User: The target is a cupin type-1 domain-containing protein: MTVKHAAQVPEEPVSAGRGTTRQVLIGPDEAPNFAMRRFIMQPGGGMPAHTNTVEHEQYVLRGRARIGIGDRVVEVQRDDVVYIPAGTPHWYEVMGDEPFEFICVVPNRPDRVELVDRPAT

The starting nanobody, numbered sequentially, is: EVQLVESGGGLVQPGGSLRLSCAASGFSIRLSWMSWVRQAPGKGLEWIGRIDYDGSTYYNPSLKSLVTISRDNSKNTLYLQMNSLRAEDTATYYCAKLYVDENVGDLGIDSISYWGQGTTVTVSS

In silico complex, binder last:
Amino acid sequence: MTVKHAAQVPEEPVSAGRGTTRQVLIGPDEAPNFAMRRFIMQPGGGMPAHTNTVEHEQYVLRGRARIGIGDRVVEVQRDDVVYIPAGTPHWYEVMGDEPFEFICVVPNRPDRVELVDRPAT
Amino acid sequence: EVQLVESGGGLVQPGGSLRLSCAASGFSIRLSWMSWVRQAPGKGLEWIGRIDYDGSTYYNPSLKSLVTISRDNSKNTLYLQMNSLRAEDTATYYCAKLYVDENVGDLGIDSISYWGQGTTVTVSS
Repeated sequence: MTVKHAAQVPEEPVSAGRGTTRQVLIGPDEAPNFAMRRFIMQPGGGMPAHTNTVEHEQYVLRGRARIGIGDRVVEVQRDDVVYIPAGTPHWYEVMGDEPFEFICVVPNRPDRVELVDRPAT
Repeated sequence: EVQLVESGGGLVQPGGSLRLSCAASGFSIRLSWMSWVRQAPGKGLEWIGRIDYDGSTYYNPSLKSLVTISRDNSKNTLYLQMNSLRAEDTATYYCAKLYVDENVGDLGIDSISYWGQGTTVTVSS
């Protein structure tokens, strides 16, 4: 059983990101099937186009962003939910002056990041 | 298939300079994190530095003044420039492709997914 305050979890830089940090809120050492992470992207920041070997389920906590998922580009904001299938190219661009923050849940399987060229839209 | 082929090694006099090359195939250096490591005879592996996909470079502090990592994305080739070489720089030099896993925190020797065959540099007085 784990109960903790998110503020106690360290923010660590995301190697692929720009102005992007991540907190592993509930990691594989605590739970067998899923990891819960919080991503924080500063204004002007984001993530380049990339694929992951696992699927992602995301819940937006704060801010606004343009995101690409496959060949689609959408704007998302607080309370939007996002599903990204494994292997699907995706990218993030933060909009406005607030940080863009979301919860990201992934299966506890190896998750290799591959950078790709941004798909044509 | 991923391949890394180092070249440019050889015999050099102390105080000399040498530029090593690493030709990559099977992936794009432009979209990758790449590293140089070396192994002196009878010693463990020593991390030299890395170049990230965005062009940022990071170096072993003990080697920072002596080495420069660069790349030519159009040739898919990584370079290591070495200056003011000393006898202790005698080693086999390896080009390496790193992988990123969101659960792995360090981009060092433990993050290497592919190695080249190595090229030997001998600094002889």

All structures here are computed, and the binding outcomes are judged from them rather than measured.

Does the binder mutation L31H disrupt association with the target?

Expert: Yes, association is predicted to suffer. L31 in CDR1 rests against the target's L115 and V116. The variant cannot be placed reliably, and the more polar histidine probably suits this hydrophobic patch poorly. The starting sequence remains the working design.

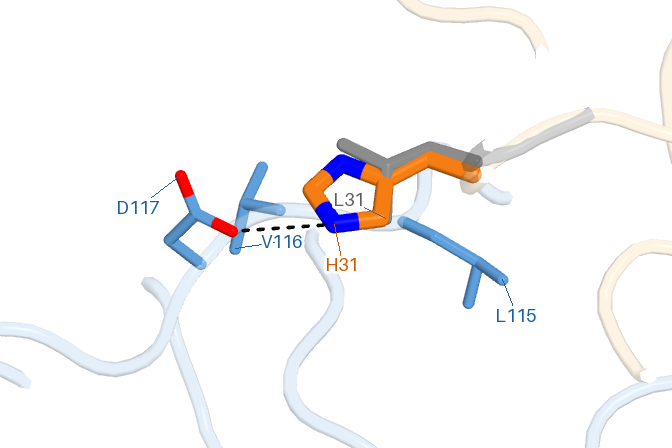
L31H beside target L115, V116 and D117, with the old side chain gray, the new one orange and target residues blue. The close-ups each come from a single predicted structure, whose polar contacts are dashed; a bond that most other predictions lack is treated as absent in the text.

User: Is the variant with W33I and S113Y the better binder?

Expert: No, it is predicted worse. W33 in CDR1 lies against target A16 and L115, while the binder's S113 in CDR3 only grazes target R112. The variant's pose is uncertain. Losing the broad ring may matter, but this trial cannot separate the two mutations.

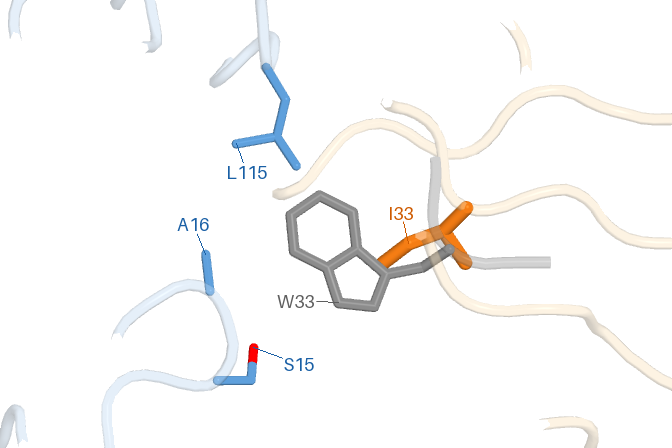
W33I with target S15, A16 and L115.

User: Would N103E leave binding unaffected?

Expert: Yes, essentially unaffected in the prediction. This CDR3 residue goes from brushing target R22 to brushing P13 and S15. Binder V104 gains packing with target E12, while binder V100 and E102 lose theirs with target V113. These shifts may cancel out, and N103 stays.

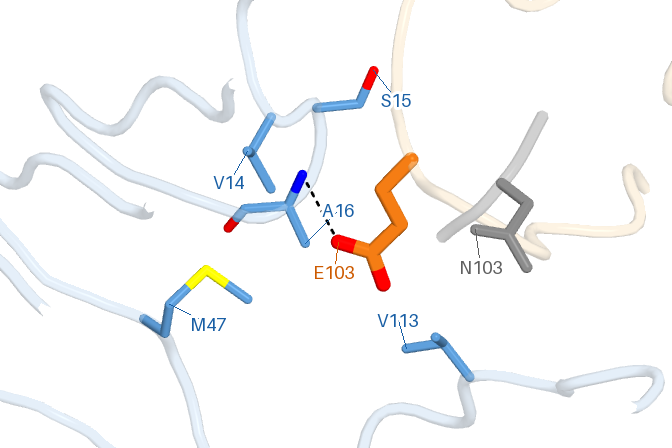
N103E with target V14, S15, A16, M47 and V113, the old binder overlaid on the new pose.

User: Is R30H going to bind worse?

Expert: No, it should bind about equally, as modelled. In CDR1, R30's salt bridge to target D117 becomes a hydrogen bond from histidine, apparently an adequate substitute. The working design keeps R30.

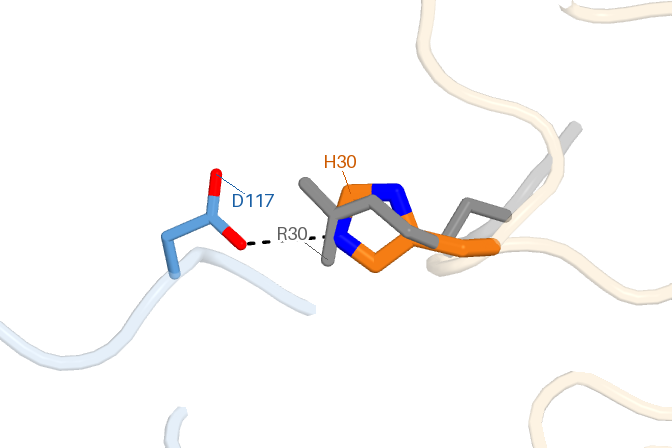
R30H with target D117.

User: Does Y53R disrupt association?

Expert: Yes, predicted association weakens. Y53 in CDR2 hydrogen-bonds to the target's A16 backbone and nestles against A16, P48 and L115. Arginine yields no dependable pose, perhaps because a flexible, charged chain fits this nonpolar surface badly.

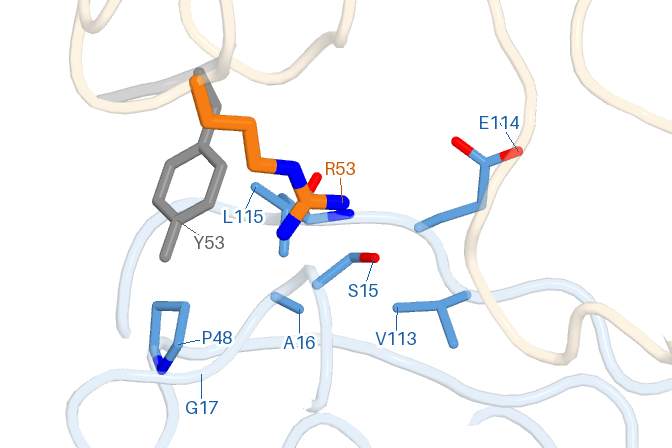
Y53R overlaid on the earlier pose, with target residues including A16, P48 and L115.

User: Is D101F predicted to be the better binder?

Expert: No, predicted worse. D101 in CDR3 sits against target D111 and hydrogen-bonds to its backbone. The variant's placement is unclear, but a phenylalanine side chain cannot form that bond, which may explain the loss.

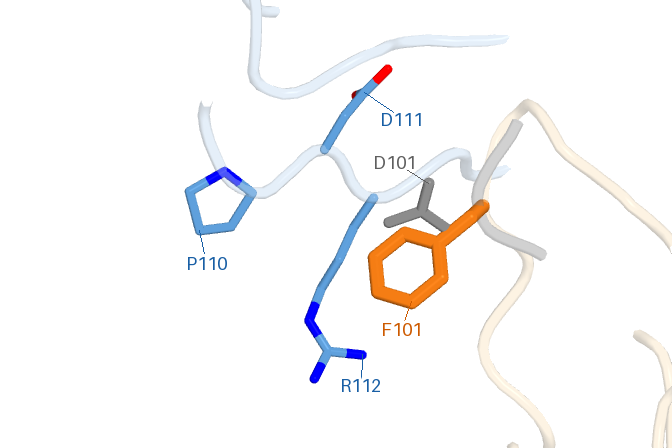
D101F with target P110, D111 and R112.

User: Is it true that Y53V would leave binding unaffected?

Expert: No, binding is expected to drop, and no clear pose emerges. Valine is hydrophobic, but it lacks tyrosine's hydroxyl and is probably too short to span target A16, P48 and L115.

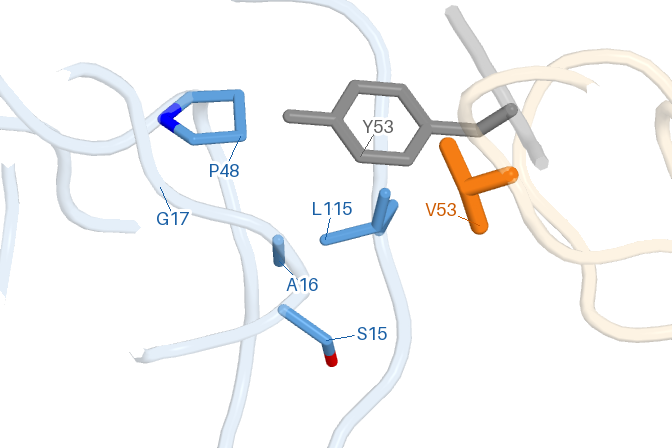
Y53V with target S15, A16, G17, P48 and L115.

User: Is S28K going to bind worse?

Expert: No, it is predicted to bind better. S28 in CDR1 has no lasting target contact, whereas the long, positive lysine forms a salt bridge with target D117. That seems to outweigh a lost bridge between binder E102 and target R37. S28K joins the working design.

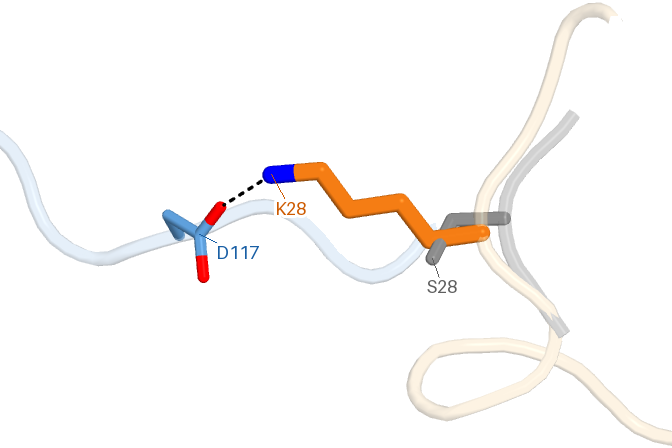
S28K with target D117.

User: Does Y53L disrupt association?

Expert: Yes, severely, according to the prediction. Tyrosine's packing and its hydrogen bond to target A16 give way to an uncertain pose. Together with valine, leucine suggests that hydrophobicity alone is insufficient here.

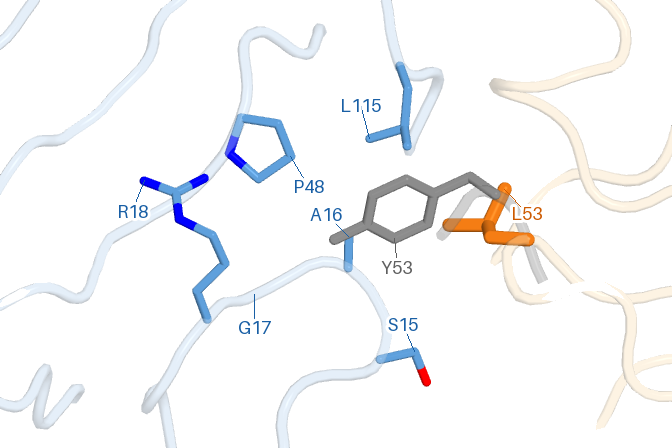
Y53L with target S15 through R18, P48 and L115.

User: Is K28N the better binder?

Expert: No, predicted worse. The shorter, neutral asparagine loses the salt bridge to target D117. Binder E102 regains its bridge to target R37, apparently without making up the difference.

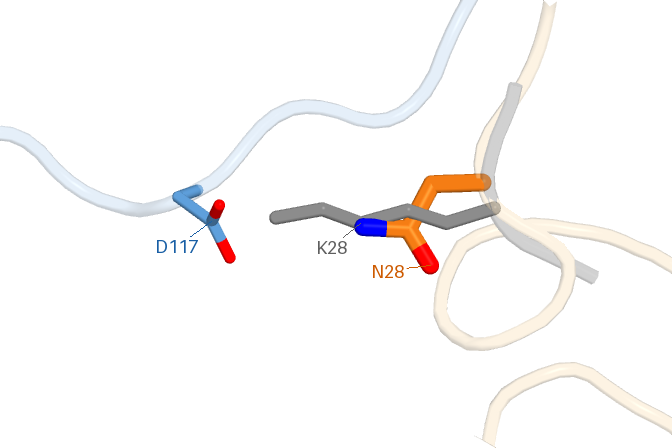
K28N with target D117.

User: Would W33M leave binding unchanged?

Expert: No, computed binding falls steeply. In the working design, W33 covers target S15, A16 and L115. Methionine gives no trustworthy pose, and its slender chain probably cannot replace that wide, rigid surface.

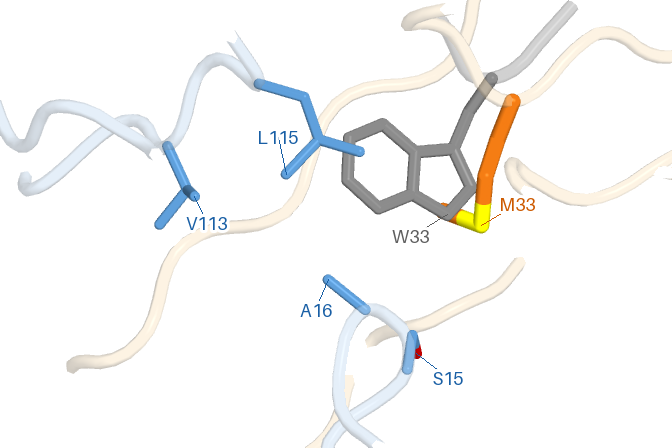
W33M with target S15, A16, V113 and L115.

User: Will the binder do worse with S113D?

Expert: No, predicted binding improves. Serine's glancing contact with target R112 becomes a salt bridge, and the matched charges plausibly explain the gain. Binder N103 also gains a hydrogen bond to target R37, while binder K97 loses its bridge to target E114. S113D is carried forward.

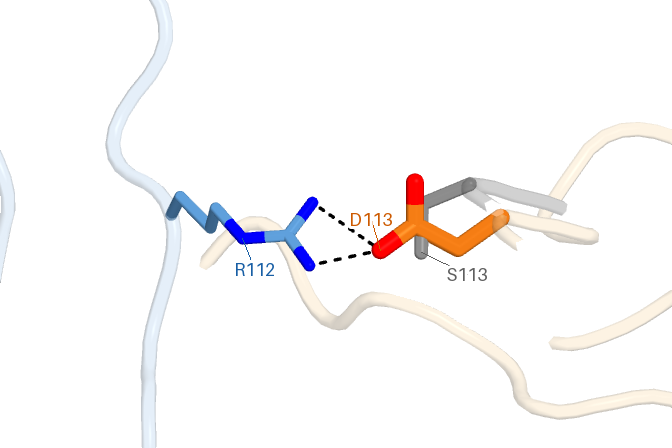
S113D with target R112.

User: Does K28T disrupt association?

Expert: Yes, modelled association weakens. Lysine's bridge to target D117 disappears, and threonine finds no stable partner. Serine, asparagine and threonine all trail lysine, suggesting that this position needs reach and positive charge.

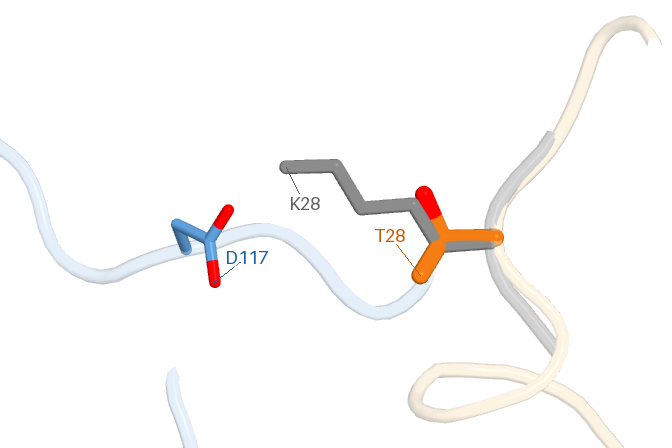
K28T with target D117.

User: Is the variant with R30T and Y53W the better binder?

Expert: Yes, predicted better. W53 keeps tyrosine's packing against target A16, P48 and L115, extends it to G17 and R18, and hydrogen-bonds to the S15 backbone. T30 gives up arginine's bridge to target D117, while binder K97 regains its bridge to target E114. The larger ring may help, though this trial alone cannot assign credit. Both mutations enter the working design.

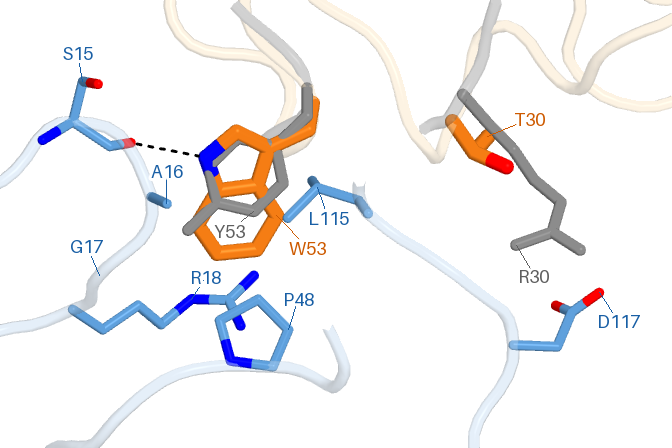
Y53W and R30T with target S15 through R18, P48, L115 and D117.

User: Would the reversal W53Y leave binding unaffected?

Expert: No, predicted binding drops. Tyrosine still meets target A16, P48 and L115, but loses the G17 and R18 contacts and the bond to S15. Because binder T30 is unchanged, this isolates a benefit from tryptophan, which stays.

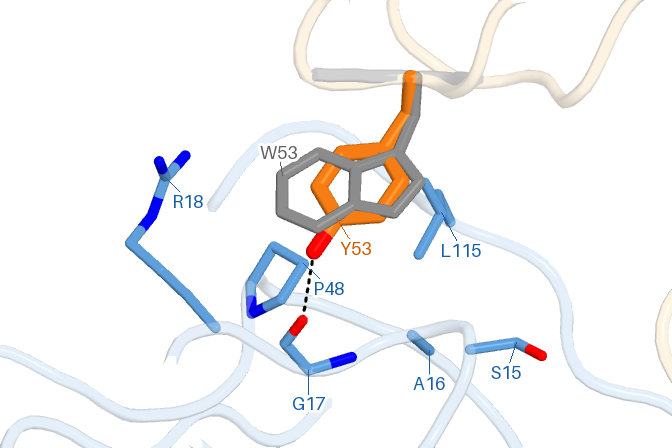
W53Y with target S15 through R18, P48 and L115.

User: Is D54L going to bind worse?

Expert: Yes, far worse in the prediction. Either residue at this CDR2 position only skims target R18, so direct contacts do not explain the fall. Elsewhere, binder K97 loses its bridge to target E114, and binder E102 its packing with target D111. Aspartate might support the loop's shape or attract R18 from a distance.

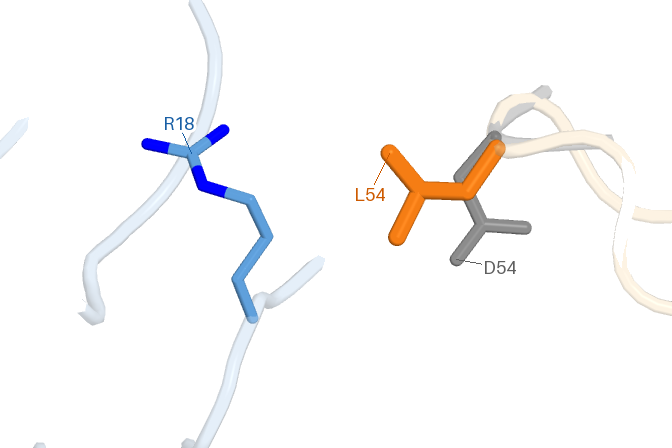
D54L with target R18.

User: Do D54Y and D101W together disrupt association?

Expert: Yes, a large disruption is predicted, with no reliable pose. Bulky aromatics replace one aspartate near target R18 and another bonded to the target's D111 backbone. Both positions also fare poorly with single hydrophobic replacements, so either could contribute.

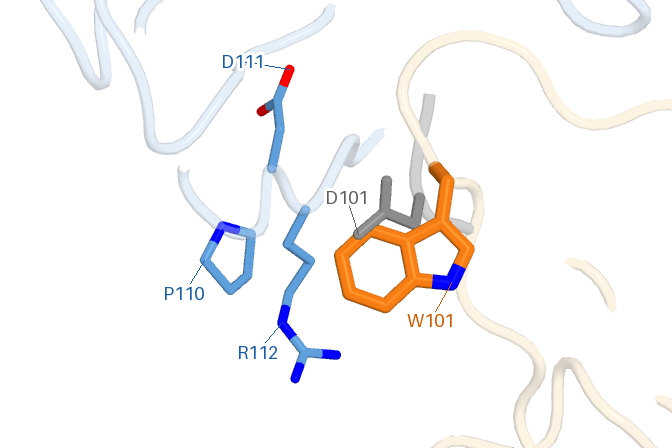
D101W with target P110, D111 and R112.

User: Is the variant with L31M and Y99E the better binder?

Expert: No, predicted far worse. M31 retains leucine's contacts with target L115 and V116 and adds D117. In CDR3, E99 lies against target R112 as tyrosine does and adds a salt bridge to it. Despite new hydrogen bonds elsewhere, the bridges from binder D113 to target R112 and binder K97 to target E114 vanish. E99 may compete with D113, but neither mutation is tested alone, and neither is kept.

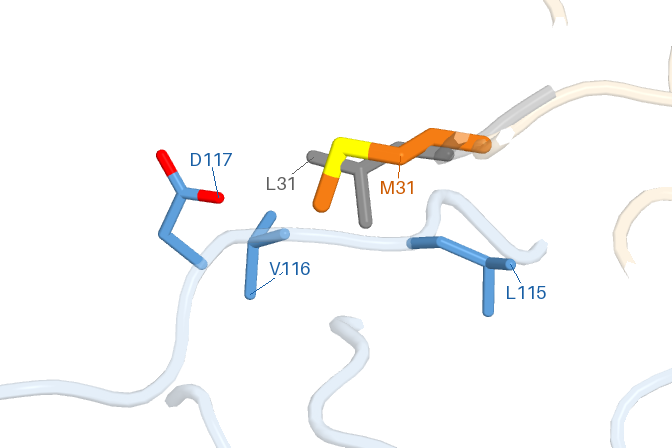
L31M with target L115, V116 and D117.

User: Which design comes out best overall?

Expert: The one carrying S28K, R30T, Y53W and S113D, which has a confidently modelled interface and is predicted to bind far better than the start: EVQLVESGGGLVQPGGSLRLSCAASGFKITLSWMSWVRQAPGKGLEWIGRIDWDGSTYYNPSLKSLVTISRDNSKNTLYLQMNSLRAEDTATYYCAKLYVDENVGDLGIDSIDYWGQGTTVTVSS

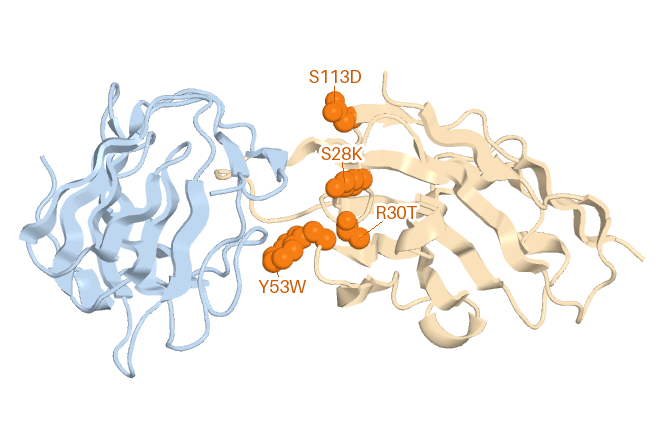
The final complex, with the target pale blue, the binder pale orange and side chains that differ from the start as orange spheres.

User: What does this target want from a binder?

Expert: The predictions favor broad aromatic rings at binder positions 33 and 53, with tryptophan the best of those tried, over the target surface around A16 and L115. Beside them, leucine at binder position 31 covers target L115 and V116.

They also favor complementary charges: binder K28 with target D117, binder D113 with target R112, and binder K97 with target E114. In CDR3, V100 and E102 pair backbone to backbone with target V113 and D111, Y99 leans on target R112, and D101 hydrogen-bonds to the target's D111 backbone. Binder positions 30 and 103 appear more tolerant.

In the binder, the predictions argue against nonaromatic side chains at 33 or 53, histidine at 31, short neutral residues at 28, and hydrophobic replacements for D54 or D101. A new salt bridge also deserves caution when it comes at the expense of existing ones.